# Design review: a minibinder for an iron ABC transporter substrate-binding protein

The target is the iron ABC transporter substrate-binding protein from Prochlorothrix hollandica.

Target sequence: MPVVRFVSEGQEAQEIQATAGDNLRFKAMESGVDMYKFIDKLMNCGGYGQCGTCVVEVVEGVDNLSPRTPVEDRKLRRKPANYRLACQALVNGSVTVRPKP

Starting binder: GFYEEARRYIRIMRRKAGDDPDAQMYVREAEAAYRKARRRLAETGDEEDPEVMNAKRNFEMYAHNFYALKGLEFEMSFFNR

In silico complex, binder last:
């Protein structure tokens, strides 16, 4: 089973188990990930990439997420390719992500 | 229900996609999500199976992305209540 590891400065990493094809935003909300108000950003995100606030940096396993969507390319155009919107990323293998405030 | 409406939206999106590769990507992924939901439902017999529900959710995301790309409002809302 894929493992999603959430890391943040000053906090212990949190690991959740996922199934291939799981939406990263939904799985984080379902599992109650609590990192620097990241869950508040996910709750304020509509889930369809329009707000641009559910940003994560993929520290490890970028190829284990679904490809960036066109809306991600637009919203994250000034960011490295390992930045994703959690609402747009599907988990297909183990990955480590860092929420970005 | 969901499957009949999703098939209808897939047909609409195919018609409206034209030669836009971004629109084509959303149609392809929406259809793949729809097919995954159908396949998993056939395997489990359980409409509330987590993988069925997740696949339906993914369909809605890609369809929403398509409609936003086209500047249209997506009126199907099975899972964002």
């Amino acid at each position: 089973m894929p493992v999603v590891r959430f890391v943040s400065e000053g906090q212990e990493a949190q690991e959740i188990q996922a199934t291939a094809g799981d939406n990263l935003r939904f799985k984080a909300m379902e599992s109650g990930v609590d990192m620097y108000k990241f869950i508040d950003k996910l709750m304020n995100c509509g889930g369809y990439g329009q707000c641009g606030t559910c940003v994560v940096e993929v520290v490890e396993g970028v190829d284990n997420l679904s490809p960036r969507t066109p809306v991600e390319d637009r919203k994250l155009r000034r960011k490295p390719a390992n930045y994703r919107l959690a609402c747009q990323a599907l988990v297909n293998g183990s990955v480590t992500v860092r929420p970005k405030p | 229900g969901f499957y009949e409406e999703a098939r209808r939206y897939i047909r609409i999106m195919r018609r409206k996609a034209g030669d836009d590769p971004d629109a084509q990507m959303y149609v392809r992924e929406a259809e793949a999500a729809y097919r995954k939901a159908r396949r998993r439902l056939a395997e489990t017999g359980d409409e509330e199976d987590p993988e069925v529900m997740n696949a339906k959710r993914n369909f809605e995301m890609y369809a929403h992305n398509f409609y936003a790309l086209k500047g249209l409002e997506f009126e199907m809302s099975f899972f964002n209540r």

Every structure and outcome here reflects a computed prediction, not a laboratory measurement.

## 1. Glu29→Tyr

Glu29, in the binder's second helix, has no steady target contact. Carrying Glu29→Tyr, the modelled complex appears less stable than the starting design, which remains the incumbent. The tyrosine only grazes target Pro67, probably burying too little surface to help. Binder Asn54 also moves its hydrogen bond from target Gly21 to target Asp22.

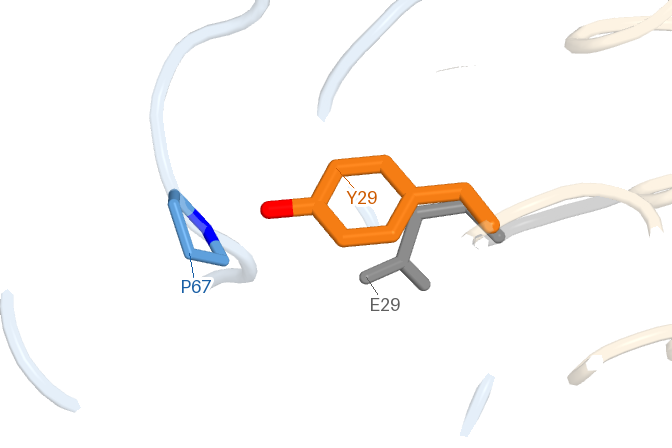
Glu29→Tyr near target Pro67, with the old side chain gray, the new one orange and target residues blue. Each close-up shows one of several predicted models, with close polar atoms joined by dashes; only those that persist from model to model count as bonds in the text.

## 2. Arg57→Leu

Arg57, in the binder's third helix, rests against target Phe26. With leucine there, the binder is predicted to bind far less tightly. Leu57 touches target Asn23 and Phe26, but contacts shift elsewhere, and binder Tyr26 loses its hydrogen bond to the backbone of target Val71. The shorter side chain may seat the binder differently.

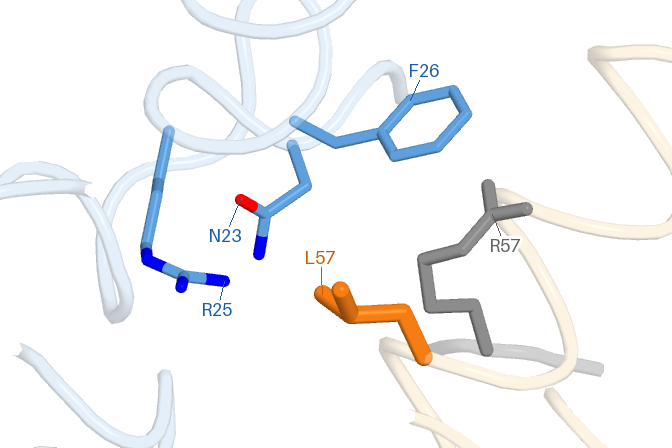
Arg57→Leu with target Asn23, Arg25 and Phe26.

## 3. Glu29→Tyr and Ala33→Glu

Neither original residue, both in the binder's second helix, steadily touches the target. Given both changes, predicted binding rises sharply, and this mutant becomes the incumbent. Tyr29 brushes target Pro67 and Arg68, and Glu33 brushes target Leu90. Binder Asn54 now hydrogen-bonds to the target's Asp22 and Ala20 backbone. Since Tyr29 alone is unfavorable, Glu33 makes the difference in its presence, though such light contacts do not explain the size of the gain.

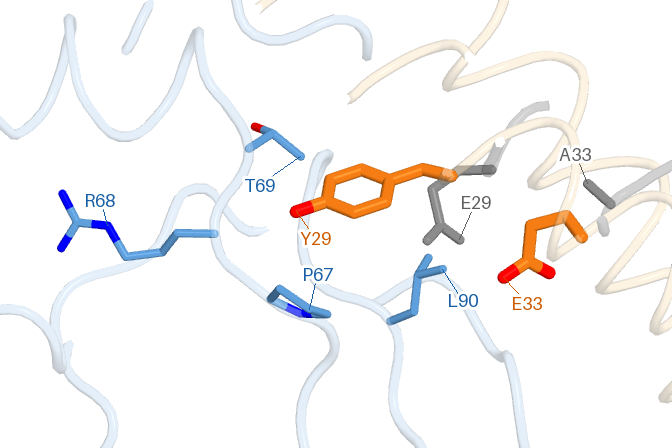
Glu29→Tyr and Ala33→Glu with target Pro67, Arg68, Thr69 and Leu90.

## 4. Glu33→Thr and Asn54→Phe

Binder Glu33 skims target Leu90, while Asn54 hydrogen-bonds to the target's Ala20–Asp22 loop. With both replaced, binding is expected to decrease greatly. Thr33 has no steady contact, Phe54 lies against target Thr19 and Asp22, and binder Tyr62 leaves target Leu90. Losing the hydrogen bonds is a plausible cause, but either change could be responsible.

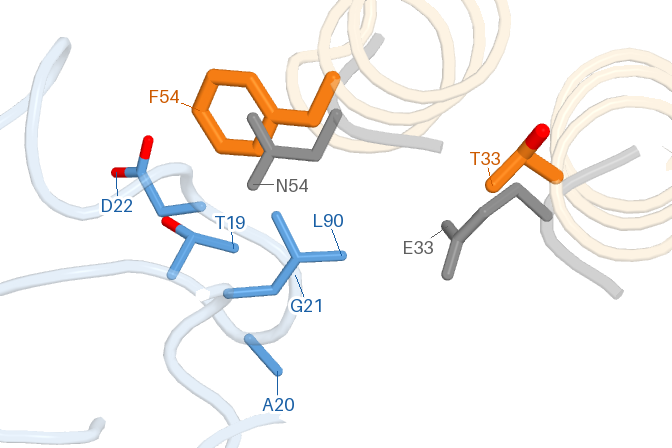
Glu33→Thr and Asn54→Phe with target Thr19 through Asp22 and Leu90.

## 5. Asp22→Gln

The binder's Asp22, in its second helix, sits against target Pro70. With glutamine, the computed complex appears much less stable. Gln22 still touches Pro70, so the contacts offer no explanation. The aspartate's negative charge may matter, with target Arg74 in the vicinity.

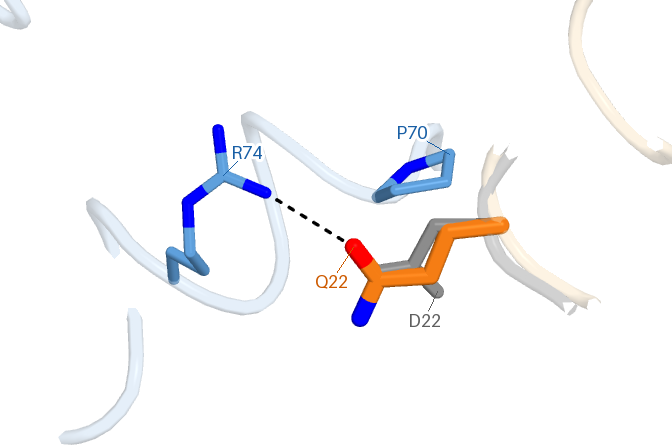
Binder Asp22→Gln with target Pro70 and Arg74.

## 6. Tyr62→Arg

Tyr62, in the binder's third helix, leans on target Leu90. With arginine, the binder is predicted to hold the target far less tightly. Arg62 hydrogen-bonds to the target's Ser66 and Gln88 backbone. These bonds apparently cannot replace an aromatic ring against leucine, perhaps because drawing a charge out of water is costly.

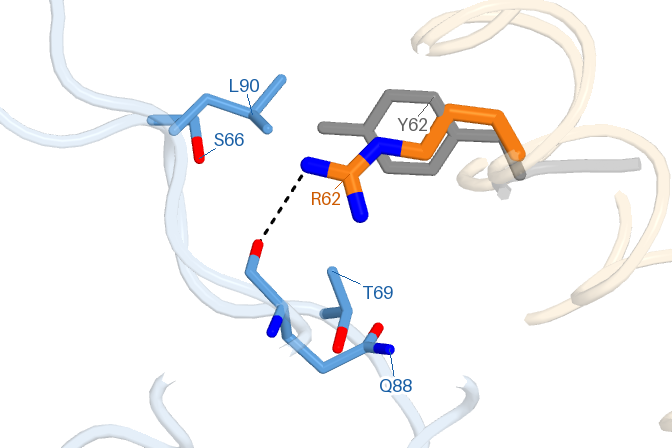
Tyr62→Arg with target Ser66, Thr69, Gln88 and Leu90.

## 7. Asp22→Phe and Ala68→Leu

Binder Asp22 contacts target Pro70, and Ala68, in the third helix, just reaches target Gln50. Given these two larger, nonpolar residues, predicted binding drops steeply. The binder cannot be placed reliably, so the new contacts are unknown. Crowding at either site or the lost charge could be responsible.

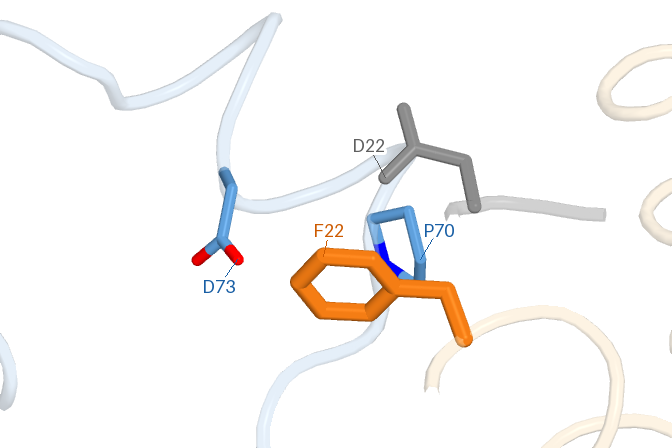
Binder Asp22→Phe with target Pro70 and Asp73.

## 8. Glu33→Met and His64→Asn

Binder Glu33 lightly touches target Leu90, and His64, in the third helix, lies against target Tyr48. For this mutant, binding is expected to fall far below the incumbent's. No dependable arrangement emerges. Asparagine may be a poor substitute for a ring beside Tyr48, but its effect cannot be separated from the loss of Glu33.

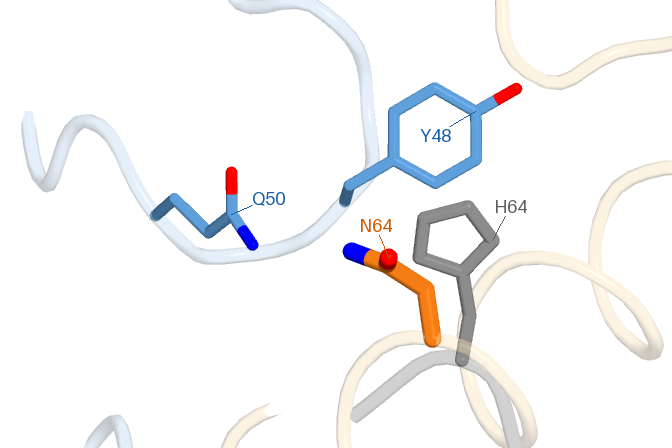
His64→Asn with target Tyr48 and Gln50.

## 9. Asn54→Glu

Binder Asn54 touches target Gly21 and hydrogen-bonds to the target's Asp22 and Ala20 backbone. Carrying glutamate, the modelled complex appears far less stable. Glu54 bonds to the backbone of target Asn23 but brings its negative charge close to target Asp22. Repulsion probably compounds the loss of a side-chain hydrogen-bond donor, which phenylalanine also lacks.

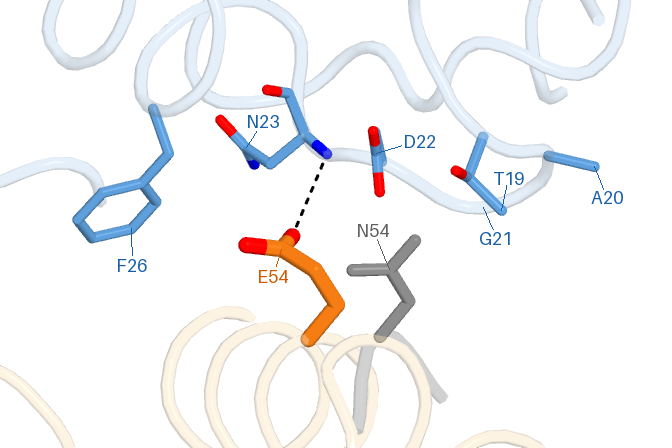
Asn54→Glu with target Thr19 through Asn23 and Phe26.

## 10. Glu51→Ser

Glu51, in the binder's third helix, makes glancing contact with target Thr19 and Ala20. With serine, the binder is predicted to bind less tightly. Ser51 has no steady contact, and binder Asn54 loses its hold on target Ala20 and Gly21. The longer glutamate may help keep its neighbor aligned with that loop.

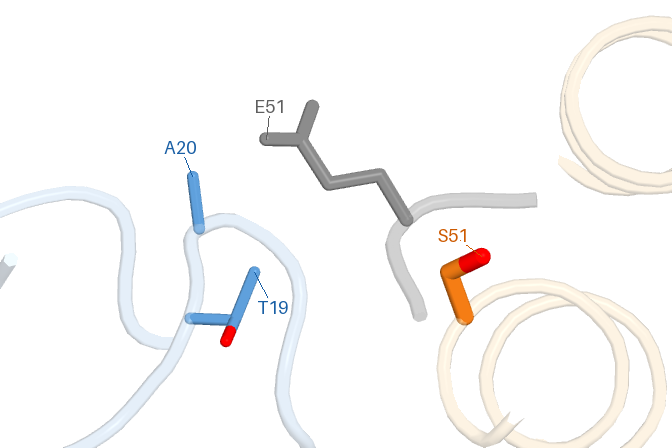
Glu51→Ser with target Thr19 and Ala20.

## 11. Asn58→Phe and Met61→Leu

In the binder's third helix, Asn58 hydrogen-bonds to the backbone of target Gly21 and touches target Leu90, while Met61 meets target Gln88. Given both changes, computed binding drops heavily, and the binder's placement becomes uncertain. Phenylalanine cannot make asparagine's hydrogen bond, and branched leucine is less adaptable than methionine, so either could contribute.

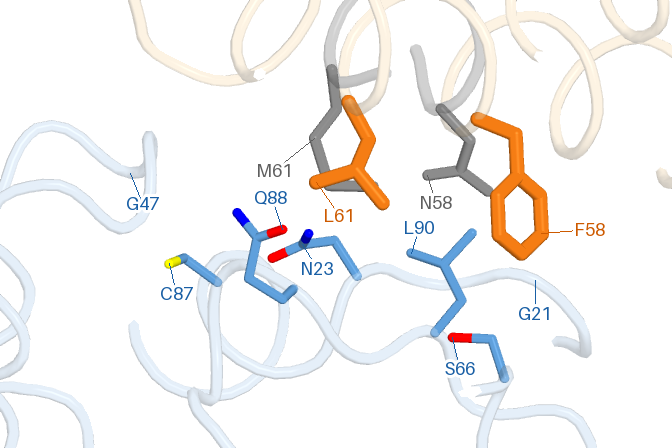
Asn58→Phe and Met61→Leu with target residues including Gly21, Gln88 and Leu90.

## 12. Glu51→Gln and Tyr62→Leu

Binder Glu51 grazes target Thr19 and Ala20, and Tyr62 rests on target Leu90. Once both are changed, binding is expected to decrease sharply. The structure is too uncertain to assign contacts. A need for a ring at position 62 would fit both this and the arginine mutant, although Gln51 may share the blame.

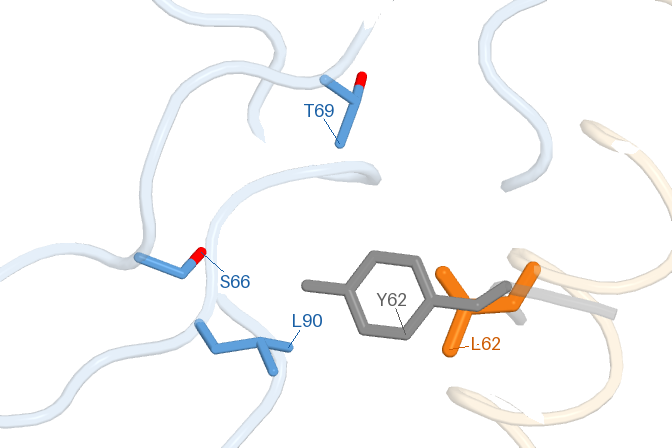
Tyr62→Leu with target Ser66, Thr69 and Leu90.

## 13. Met61→Gln

Binder Met61 lies against target Gln88. Carrying glutamine, the complex is predicted to be much less stable, and no reliable binding geometry is found. Glutamine is similar in length but polar, which suggests that methionine's nonpolar character matters here.

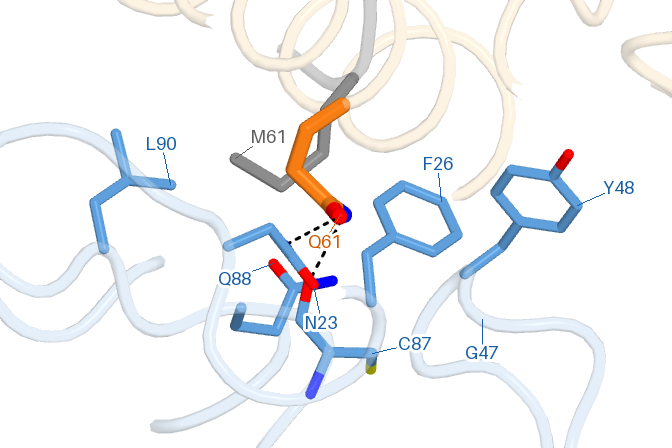
Met61→Gln with target residues including Tyr48, Gln88 and Leu90.

## 14. Met61→Phe

The same binder methionine, beside target Gln88, now becomes aromatic. With this change, the binder is expected to bind far less tightly. Its position on the target is again unresolved. Hydrophobicity alone seems insufficient, and the site probably needs a slim, flexible chain as well.

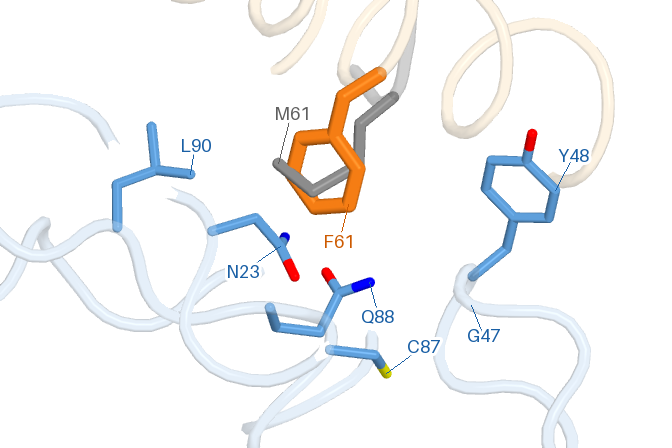
Met61→Phe with target residues including Tyr48, Cys87 and Gln88.

## 15. Met25→Phe

Met25, in the binder's second helix, touches target Pro70. Given phenylalanine, predicted binding rises, and this mutant becomes the incumbent. Phe25 spreads across target Pro67, Thr69 and Pro70. Aromatic faces pair well with proline rings, so broader coverage of this stretch is the likely reason.

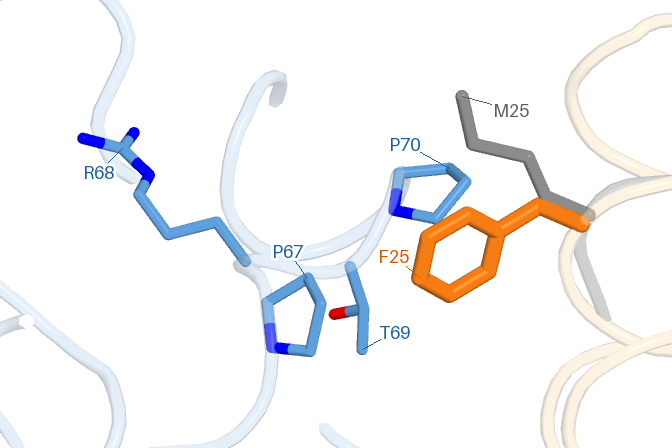
Met25→Phe with target Pro67, Arg68, Thr69 and Pro70.

## 16. Asp22→Met and Asn65→Asp

Binder Asp22 sits against target Pro70, and Asn65, in the third helix, hydrogen-bonds to target Gln88. With both replaced, binding is expected to decrease greatly relative to the incumbent. The new contacts cannot be established. One change removes a charge and the other trades a hydrogen-bond donor for a charge, and either may be costly.

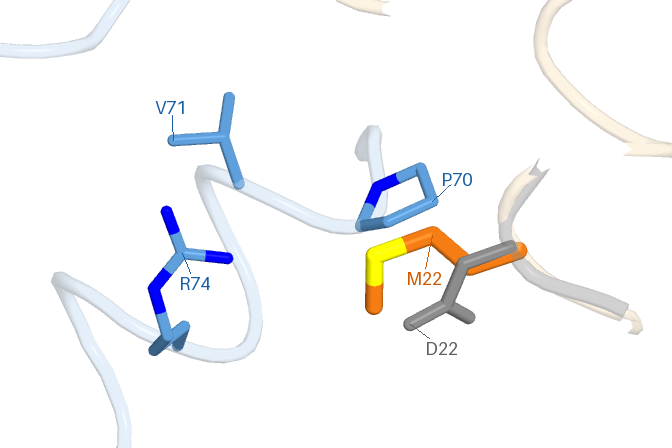
Binder Asp22→Met, laid onto the earlier design's pose, with target Pro70, Val71 and Arg74.

## What the predictions favor

The best design carries Met25→Phe, Glu29→Tyr and Ala33→Glu. Its interface is confidently modelled, and it is predicted to bind far better than the start.

Final binder: GFYEEARRYIRIMRRKAGDDPDAQFYVRYAEAEYRKARRRLAETGDEEDPEVMNAKRNFEMYAHNFYALKGLEFEMSFFNR

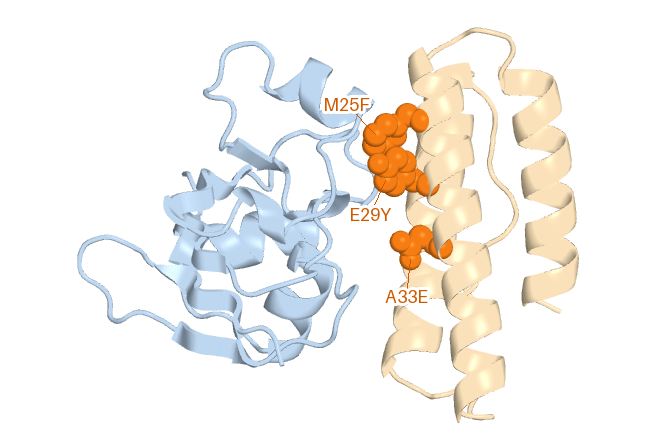
The final complex, with the target pale blue, the binder pale orange and side chains that differ from the start as orange spheres.

On the binder's second helix, the predictions favor aromatic rings along the target's Pro67–Val71 stretch: Phe25, the unvaried Tyr26, and Tyr29 when accompanied by Glu33. Binder Asp22 is worth keeping, since every mutant replacing it fares far worse, although only glutamine is tested alone.

On the third helix, they favor a small hydrogen-bonding amide at position 54 for the target's Ala20–Asp22 loop, with Glu51 alongside. They also favor the long Arg57 against target Phe26, the flexible, nonpolar Met61 against target Gln88, and the aromatic Tyr62 against target Leu90. Binder Asn58, His64 and Asn65 engage target Gly21, Tyr48 and Gln88 respectively, but the case for keeping them rests on paired changes.

The changes to avoid are a negative charge facing target Asp22, shortening binder Glu51 or Arg57, a polar or bulky residue at position 61, and trading the ring at position 62 for extra hydrogen bonds.